Client: What chemical problem does this site pose? The target is a single-stranded DNA-specific exonuclease from Gammaproteobacteria, possibly just one domain of it, and the binder is an antibody Fv.

The target sequence is MLARGGQMFPEPLFDGHFRLLQQRLVGERHLKVMVEPVGGGPLLDGIAFNVDTALWPDNGVREVQLAYKLDINEFRGNRSLQIIIDNIWPI

The starting binder is VH: QVQLQQSGAEVMKPGASVKISCKGTGYLSTNNFTEWVKQRPGHGLERIGEIAPRYGVTNYNEKFRGKATFTADKSSKTAYMQLSSLTSEDSAVYYCARRGIWSDDEVYWGQGTSVTVSS VL: DVLMTQTPLSLPVSLGDQASISCRSSQSLINILGDTDFEWYLQKPGQSPKLLIYKISDRASGVPDRFSGSGSGTDFTLKISRVEAEDLGVYYCFQSSYDPATFGGGTKLEIK

This is the structural model for those sequences.
């Protein structure tokens, strides 16, 4: 069981190997990314909150291992899938 | 249309605490931050910090650590800021703002809450 | 903290004039990826601030094309090609490249 942000119930936690296509630091310390699954699949937008800004962003990193949750953003009636990154490691 | 409704003006005594609410309605992205900003006459705007309760994120500008405390009620889409140990330096208009995570231009502000600290 | 210095403090204009507002940061706002998180806001009298420009030069939705932002590094400029009455108020620059995020001191655009 993973507990983060005070939740007591398990949420699906995924891991995977991704190509890191874009990085952008927003809100001083949150890393937005665009990633592509190495084994195939759609491009995914993601965010890692409160990253170590001494380590991220890193323009030399091309591939990452992610531990992540799926998340749905709703905006003006449109639903889109993003990932919330619990852990990010350069490969 | 996004609307952020803040609680009404407060007149407080020194040493008291006050809690300001910020309730969102309309078509704001569900994945967002609430930011808090202080405006005093002659001092411009100061960002106090942010909360994103959906993600367990709370960050304070160090200047306001211990002064401001953020909480939220996810079910009512309401964020709160409590100011403690009020002094005349805390007399200001306080704004909430909501920023969508996935769009750089999705930023909306509440109407402001005036807090006046008087003896 | 990154200090954001705006000039002028007050800018009296006639309607139809071009206006130019400067913002200077105490350090470069360009991060290692070459991105800059720099915004302009307008606070009209009696209102809350509203976003005008993000990422230095991109206009927010509904902002007229008479507003343009430019700059890089430490020096940023907001221009209004033809000032209208609805443009009056206080303009603030804002950076969120570095913690803590900070505002400039403001520039009041007012009628002569």
């Amino acid at each position: 069981m993973l507990a983060r942000g005070g939740q007591m119930f398990p949420e699906p936690l995924f891991d995977g190997h991704f190509r890191l296509l874009q990085q952008r630091l927003v809100g001083e310390r949150h890393l937005k990314v665009m990633v592509e699954p190495v084994g195939g699949g759609p491009l995914l937008d993601g965010i890692a909150f409160n990253v170590d800004t001494a380590l991220w962003p890193d323009n030399g990193v091309r591939e990452v291992q992610l531990a992540y949750k799926l998340d749905i953003n709703e905006f003006r009636g449109n639903r889109s899938l993003q990932i919330i990154i619990d852990n990010i490691w350069p490969i | 249309q996004v609307q952020l409704q803040q609680s009404g003006a407060e007149v407080m005594k020194p040493g008291a605490s006050v809690k300001i609410s910020c309730k969102g309605t309309g078509y704001l992205s569900t994945n967002n931050f609430t930011e808090w900003v202080k405006q005093r006459p002659g001092h411009g705007l100061e960002r106090i910090g942010e909360i994103a309760p959906r993600y367990g994120v709370t960050n304070y500008n160090e200047k306001f650590r211990g002064k401001a405390t953020f909480t939220a009620d996810k079910s009512s889409k309401t964020a709160y800021m409590q100011l403690s140990s009020l002094t005349s330096e805390d007399s200001a208009v306080y704004y909430c703002a909501r920023r969508g995570i996935w769009s750089d231009d999705e930023v909306y502000w509440g109407q402001g809450t005036s807090v006046t600290v008087s003896s | 903290d990154v200090l954001m210095t705006q000039t002028p403090l007050s800018l009296p204009v006639s309607l139809g004039d071009q206006a130019s507002i400067s913002c200077r940061s105490s350090q470069s706002l360009i991060n290692i990826l070459g991105d800059t998180d720099f915004e302009w806001y307008l606070q009209k009298p009696g209102q809350s601030p509203k976003l005008l420009i993000y990422k230095i030069s991109d206009r927010a939705s509904g902002v007229p094309d008479r507003f343009s932002g430019s700059g890089s590094g430490t020096d940023f400029t907001l221009k209004i090609s033809r000032v209208e009455a609805e443009d009056l108020g206080v303009y603030y620059c804002f950076q969120s490249s570095y913690d803590p995020a900070t505002f400039g001191g403001g520039t009041k655009l007012e009628i002569k």

Consultant: The site lies mostly on strands, where hydrophobic side chains sit among charges of both signs. A binder has to cover the greasy parts while leaving polar groups either partnered or in water. Every structure and effect here is predicted, and none is measured. Binder residues carry H: or L: for the heavy or light chain, target residues have no prefix, and numbering is sequential along each chain. Each mutant is compared with the reference, the best design so far.

Client: Does the mutant with H:Asn31 to His and L:Asp37 to Asn lose predicted affinity?

Consultant: No, it is predicted to gain affinity, and becomes the reference. In CDR-H1, H:His31 keeps the hydrogen bond to Asp71 and still rests against Asn73, though neighbouring H:Thr30 lets go of Glu74. In CDR-L1, L:Asn37 trades a salt bridge with Arg24 for hydrogen bonds to the Leu25 and Gly27 backbone. An amide can donate such bonds where a carboxylate cannot, but either swap could be responsible.

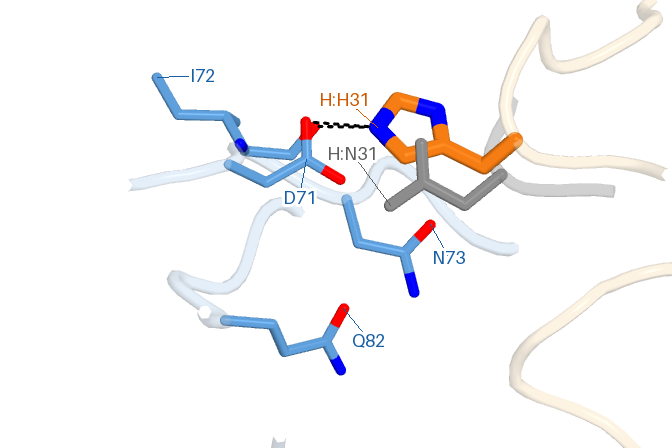
H:Asn31 to His is shown beside Asp71, Ile72 and Asn73, with the old side chain gray, the new one orange and target residues blue. Throughout, dashed lines are the polar contacts of just the one model drawn; the discussion ignores those that don't recur across predictions.

Client: Would H:Thr58 to Ile make the modelled binding any different?

Consultant: Yes, it is predicted to be stronger, so the swap stays. Neither side chain at this CDR-H2 position makes lasting contact with the target. Elsewhere, Arg24 switches its salt bridge from H:Asp104 to L:Asp35, but the contacts don't clearly explain the gain.

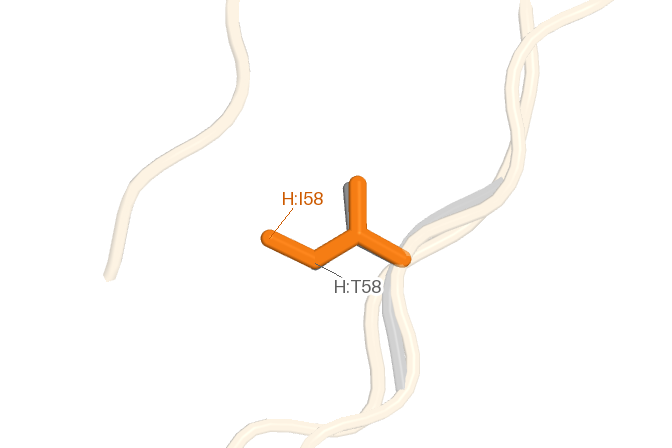
H:Thr58 to Ile is shown, with no target residue near enough to draw.

Client: Would H:Arg54 to Lys with H:Tyr55 to Asp tighten or loosen the predicted grip?

Consultant: Loosen it greatly, by prediction, so the reference stands. In CDR-H2, H:Arg54 pairs with Asp71, while H:Tyr55 hydrogen-bonds to it and covers Phe49 and Ile84. Of these contacts, only the one with Phe49 survives. A carboxylate probably fits poorly between hydrophobic residues and another acid.

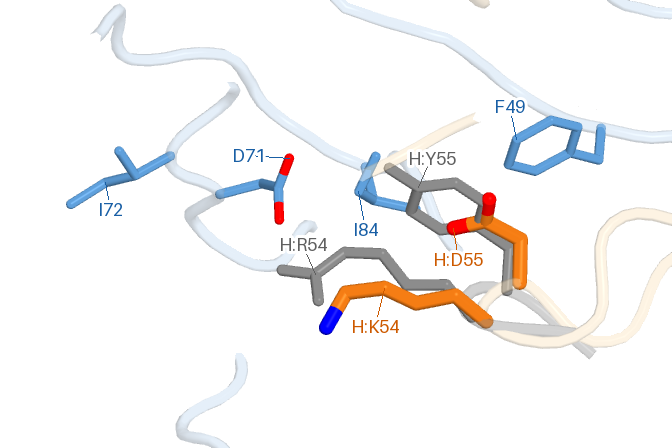
H:Tyr55 to Asp and H:Arg54 to Lys are shown with Phe49, Asp71 and Ile84.

Client: How does H:Tyr55 to Phe with L:Asn31 to Asp stack up against the reference?

Consultant: Ahead on predicted binding, and both swaps carry forward. H:Phe55 still covers Phe49 and Ile84 but has no hydroxyl for Asp71, which suggests the ring is the useful part. L:Asp31, like the asparagine, only grazes Leu25 and Pro57. The credit can't be divided.

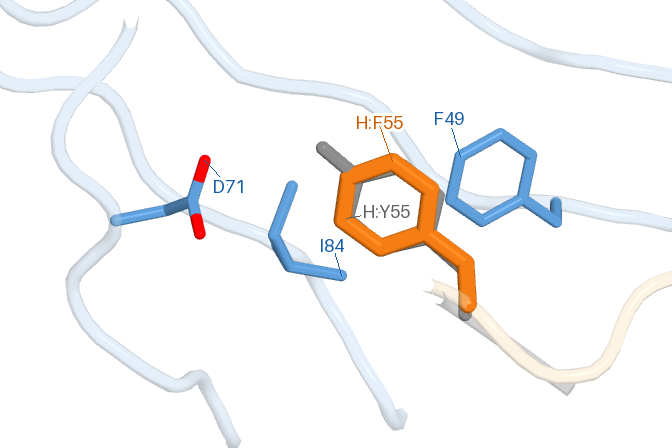
H:Tyr55 to Phe is shown among Phe49, Asp71 and Ile84.

Client: Is affinity expected to drop with H:Asn59 to Gly and L:Leu33 to Pro?

Consultant: Yes, predicted affinity is lost, and neither is kept. Glycine removes the CDR-H2 side chain that hydrogen-bonds to Asn50 and leans on Arg29. L:Pro33 retains leucine's contacts with the target's Gln23, Pro57 and Asn59. The missing amide is a plausible cause, though proline might also strain CDR-L1.

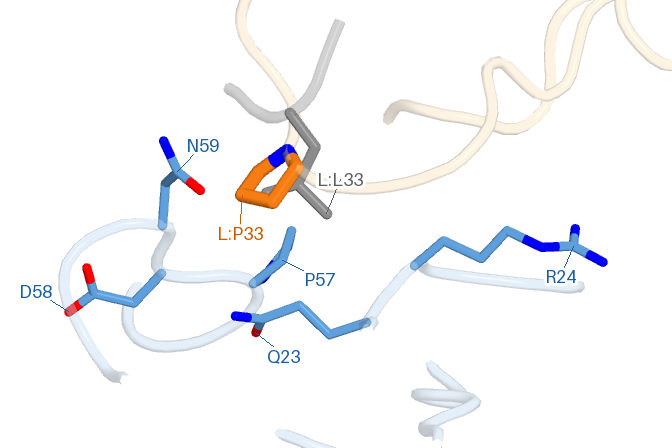
L:Leu33 to Pro is shown near the target's Gln23, Pro57 and Asn59.

Client: Would modelled binding change with H:Phe55 to Met, L:Leu33 to Val, L:Asp35 to Glu and L:Asp99 to Leu together?

Consultant: Yes, it is predicted to be far weaker, so all are dropped. H:Met55 touches Phe49 but misses Ile84, while L:Val33 keeps leucine's partners. L:Glu35 loses the salt bridge to Arg24 despite keeping its charge, and L:Leu99 loses the one to Arg29. Several losses may add up.

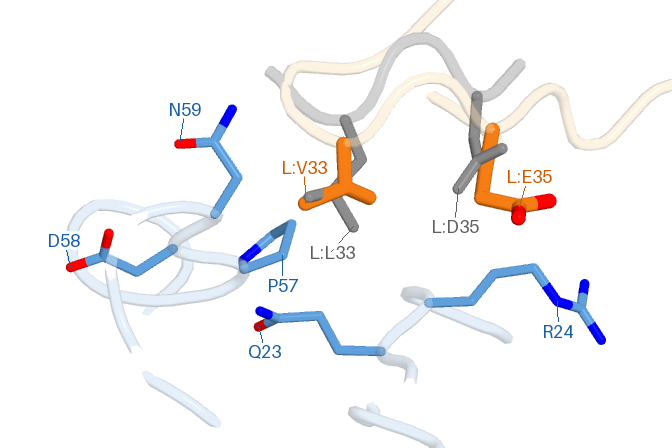
L:Leu33 to Val and L:Asp35 to Glu are shown with Gln23, Arg24 and Pro57.

Client: Would L:Ile32 to Val with L:Asp99 to Ala tighten or loosen the modelled grip?

Consultant: Likely neither, as predicted, so the reference stays. L:Val32 keeps Pro57 but no longer reaches the target's Asn59. In CDR-L3, alanine removes both an attraction to Arg29 and a repulsion from Glu28, which may cancel.

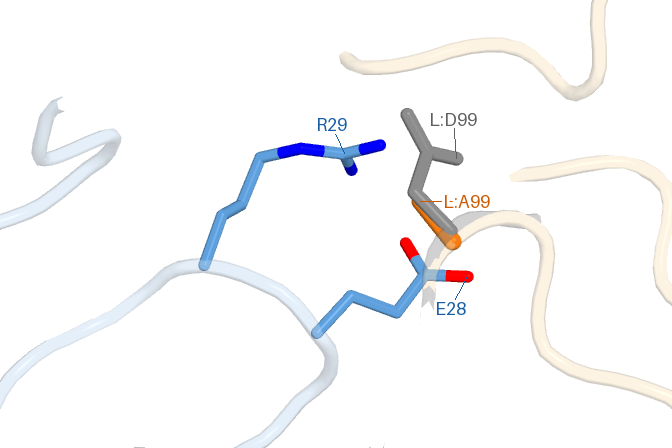
L:Asp99 to Ala is shown beside Glu28 and Arg29.

Client: Where does H:Arg54 to Lys with L:Ile32 to Val stand against the reference?

Consultant: Roughly level on computed binding, and it isn't adopted. Lysine gives up the Asp71 salt bridge, and valine again loses the target's Asn59. That bridge seems dispensable, which points to H:Tyr55 to Asp as the likelier culprit when it accompanies this lysine.

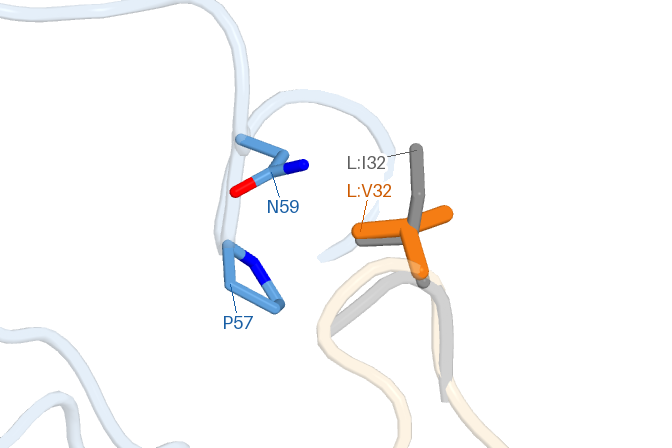
L:Ile32 to Val is shown with the target's Pro57 and Asn59.

Client: Does L:Ile32 to Val alone cost any predicted affinity?

Consultant: No, predicted affinity is preserved, and the reference is unchanged. The shorter side chain still meets Pro57, so isoleucine's extra reach to the target's Asn59 appears to add little.

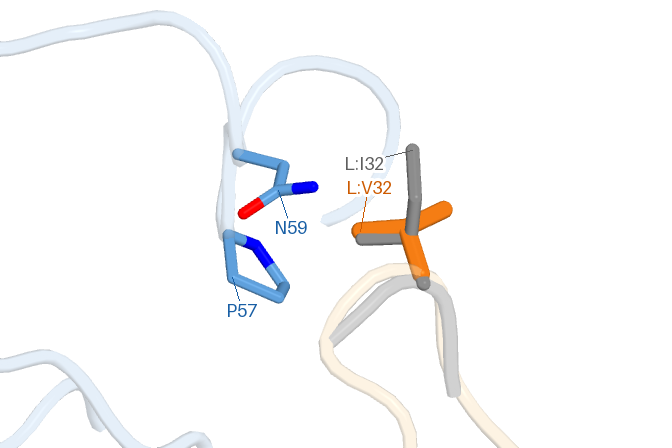
The lone L:Ile32 to Val swap is shown by the target's Pro57 and Asn59.

Client: Would H:Phe55 to Tyr with L:Asp35 to Val be expected to bind any differently?

Consultant: Yes, more weakly in the prediction, so it is set aside. Tyrosine restores the hydrogen bond to Asp71. L:Val35 lies against Arg24 but cannot pair with its charge, and H:Asp104 takes over that bridge. Either swap could contribute, since the tyrosine also undoes part of an earlier improved mutant.

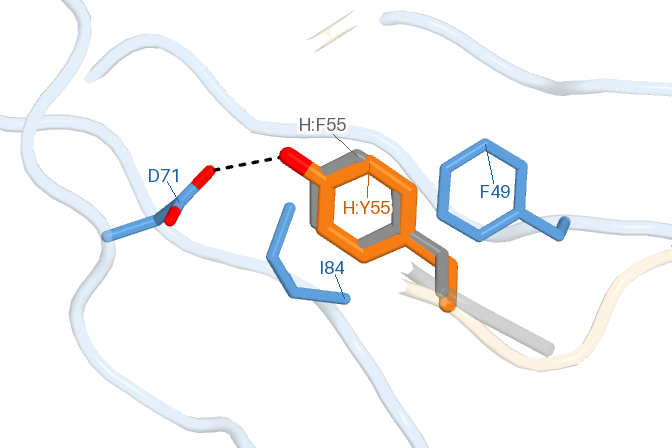
H:Phe55 to Tyr is shown among Phe49, Asp71 and Ile84.

Client: Do H:Gly100 to Glu, L:Ile32 to Val, L:Tyr98 to Lys and L:Asp99 to Ala together tighten or loosen the computed grip?

Consultant: They are predicted to tighten it, making this the reference. H:Glu100 gives CDR-H3 a contact with Phe75 that glycine lacks, and its neighbours H:Ile101 and H:Trp102 engage Lys32. L:Lys98 loses tyrosine's faint touch on Glu28, while L:Val32 and L:Ala99 behave as before. Because those two are neutral as a pair, the gain probably involves H:Glu100, L:Lys98 or both.

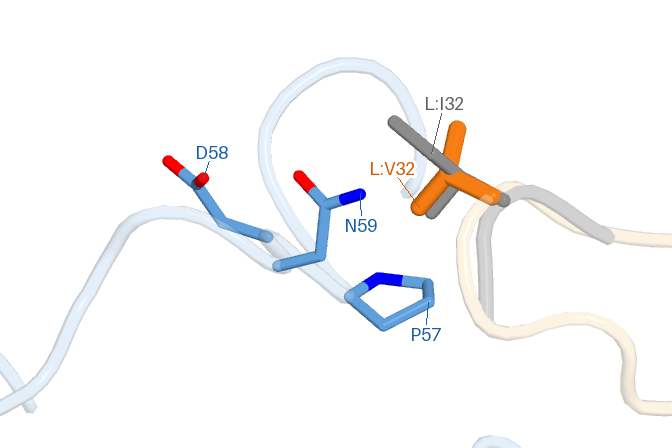
L:Ile32 to Val is shown near the target's Pro57, Asp58 and Asn59.

Client: How does H:Glu106 to Asp with L:Asp35 to Gln compare?

Consultant: About level on predicted binding, so the reference holds. The shorter CDR-H3 acid keeps both Phe75 and the Arg76 salt bridge. L:Gln35 loses the charge pairing with Arg24 but hydrogen-bonds to the Gln23 backbone, which may compensate.

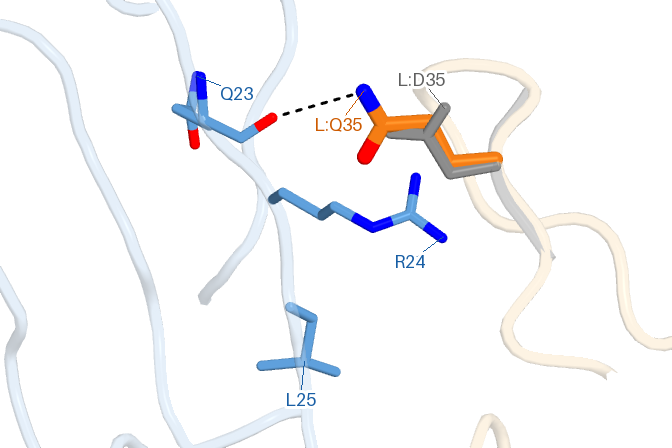
L:Asp35 to Gln is shown with Gln23, Arg24 and Leu25.

Client: Does the mutant with H:Ile101 to Lys and L:Ala101 to Asn lose modelled affinity?

Consultant: Yes, a large loss is predicted, and both are discarded. H:Ile101 sits against Phe49 and bonds to Lys32 through its backbone, whereas lysine does neither. In CDR-L3, L:Asn101 and L:Ser96 both lack the reference's backbone hydrogen bonds to Glu28. A charge likely suits the hydrophobic patch badly, but two regions are disturbed at once.

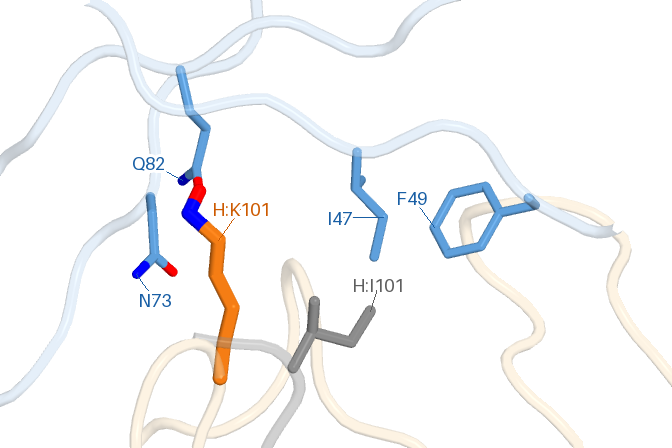
H:Ile101 to Lys is shown with Ile47, Phe49, Asn73 and Gln82.

Client: Would L:Asp31 to Leu with L:Asp35 to Tyr alter the expected binding?

Consultant: Yes, it is computed to be much weaker, so the reference remains. L:Leu31 adds Gln23 and Arg24 to its Pro57 contact, but L:Tyr35 forfeits the Arg24 salt bridge. Between them, L:Val32 loses Pro57 and L:Leu33 loses Gln23, suggesting that the added bulk shifts how CDR-L1 sits.

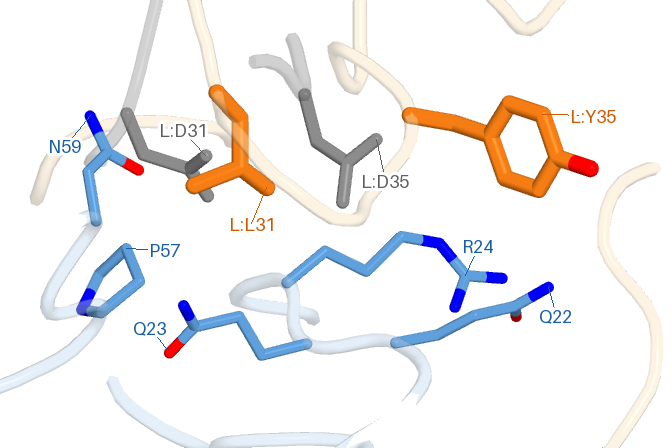
L:Asp31 to Leu and L:Asp35 to Tyr are shown near Gln23, Arg24 and Pro57, with the old binder laid onto the new pose.

Client: Would H:Glu106 to Val with L:Ala101 to Thr tighten or loosen the predicted hold?

Consultant: Neither is expected, and the reference is kept. Valine stays against Phe75 but loses the Arg76 salt bridge. Threonine preserves the backbone bond to Glu28 and adds another hydrogen bond to it. The effects may be small, or may offset each other.

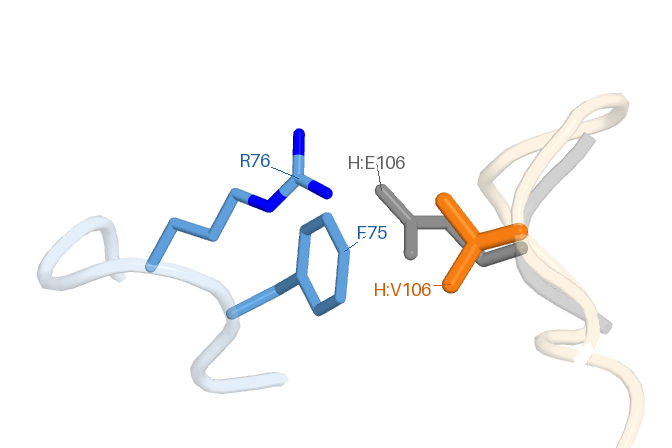
H:Glu106 to Val is shown beside Phe75 and Arg76.

Client: Which design is best overall?

Consultant: The current reference, which is predicted to bind far better than the start and has a confidently modelled interface. It carries H:His31, H:Phe55, H:Ile58, H:Glu100, L:Asp31, L:Val32, L:Asn37, L:Lys98 and L:Ala99.

Its sequence is VH: QVQLQQSGAEVMKPGASVKISCKGTGYLSTHNFTEWVKQRPGHGLERIGEIAPRFGVINYNEKFRGKATFTADKSSKTAYMQLSSLTSEDSAVYYCARREIWSDDEVYWGQGTSVTVSS VL: DVLMTQTPLSLPVSLGDQASISCRSSQSLIDVLGDTNFEWYLQKPGQSPKLLIYKISDRASGVPDRFSGSGSGTDFTLKISRVEAEDLGVYYCFQSSKAPATFGGGTKLEIK

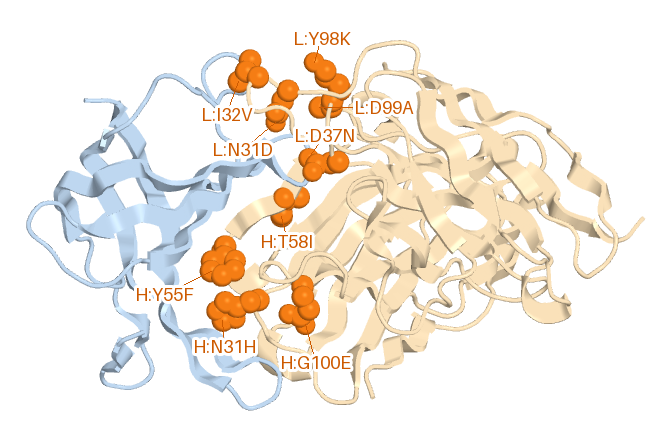
The whole final complex is shown with the target pale blue, the binder pale orange and side chains that differ from the start as orange spheres.

Client: So what does this target want from a binder?

Consultant: The predictions favor hydrophobic cover for Phe49, with an aromatic ring like H:Phe55 reaching Ile84 and an aliphatic side chain like H:Ile101 alongside. H:Phe33, H:Val57 and H:Trp102 extend that surface, though no swap tests them. Around it they favor hydrogen bonding: H:His31 to Asp71 and Asn73, H:Asn59 to Asn50, L:Asn37 to the Leu25 backbone, and the CDR-L3 backbone to Glu28, with L:Ala101 or threonine in its place. Facing Arg24, L:Asp35 or a glutamine fits.

The salt bridges from H:Arg54, H:Glu106 and L:Asp99 look negotiable. The predictions argue against putting charge on the Phe49 patch, adding bulk at L:Asp31 and L:Asp35, and stripping H:Asn59 of its side chain, though each warning rests on mutants with more than one swap.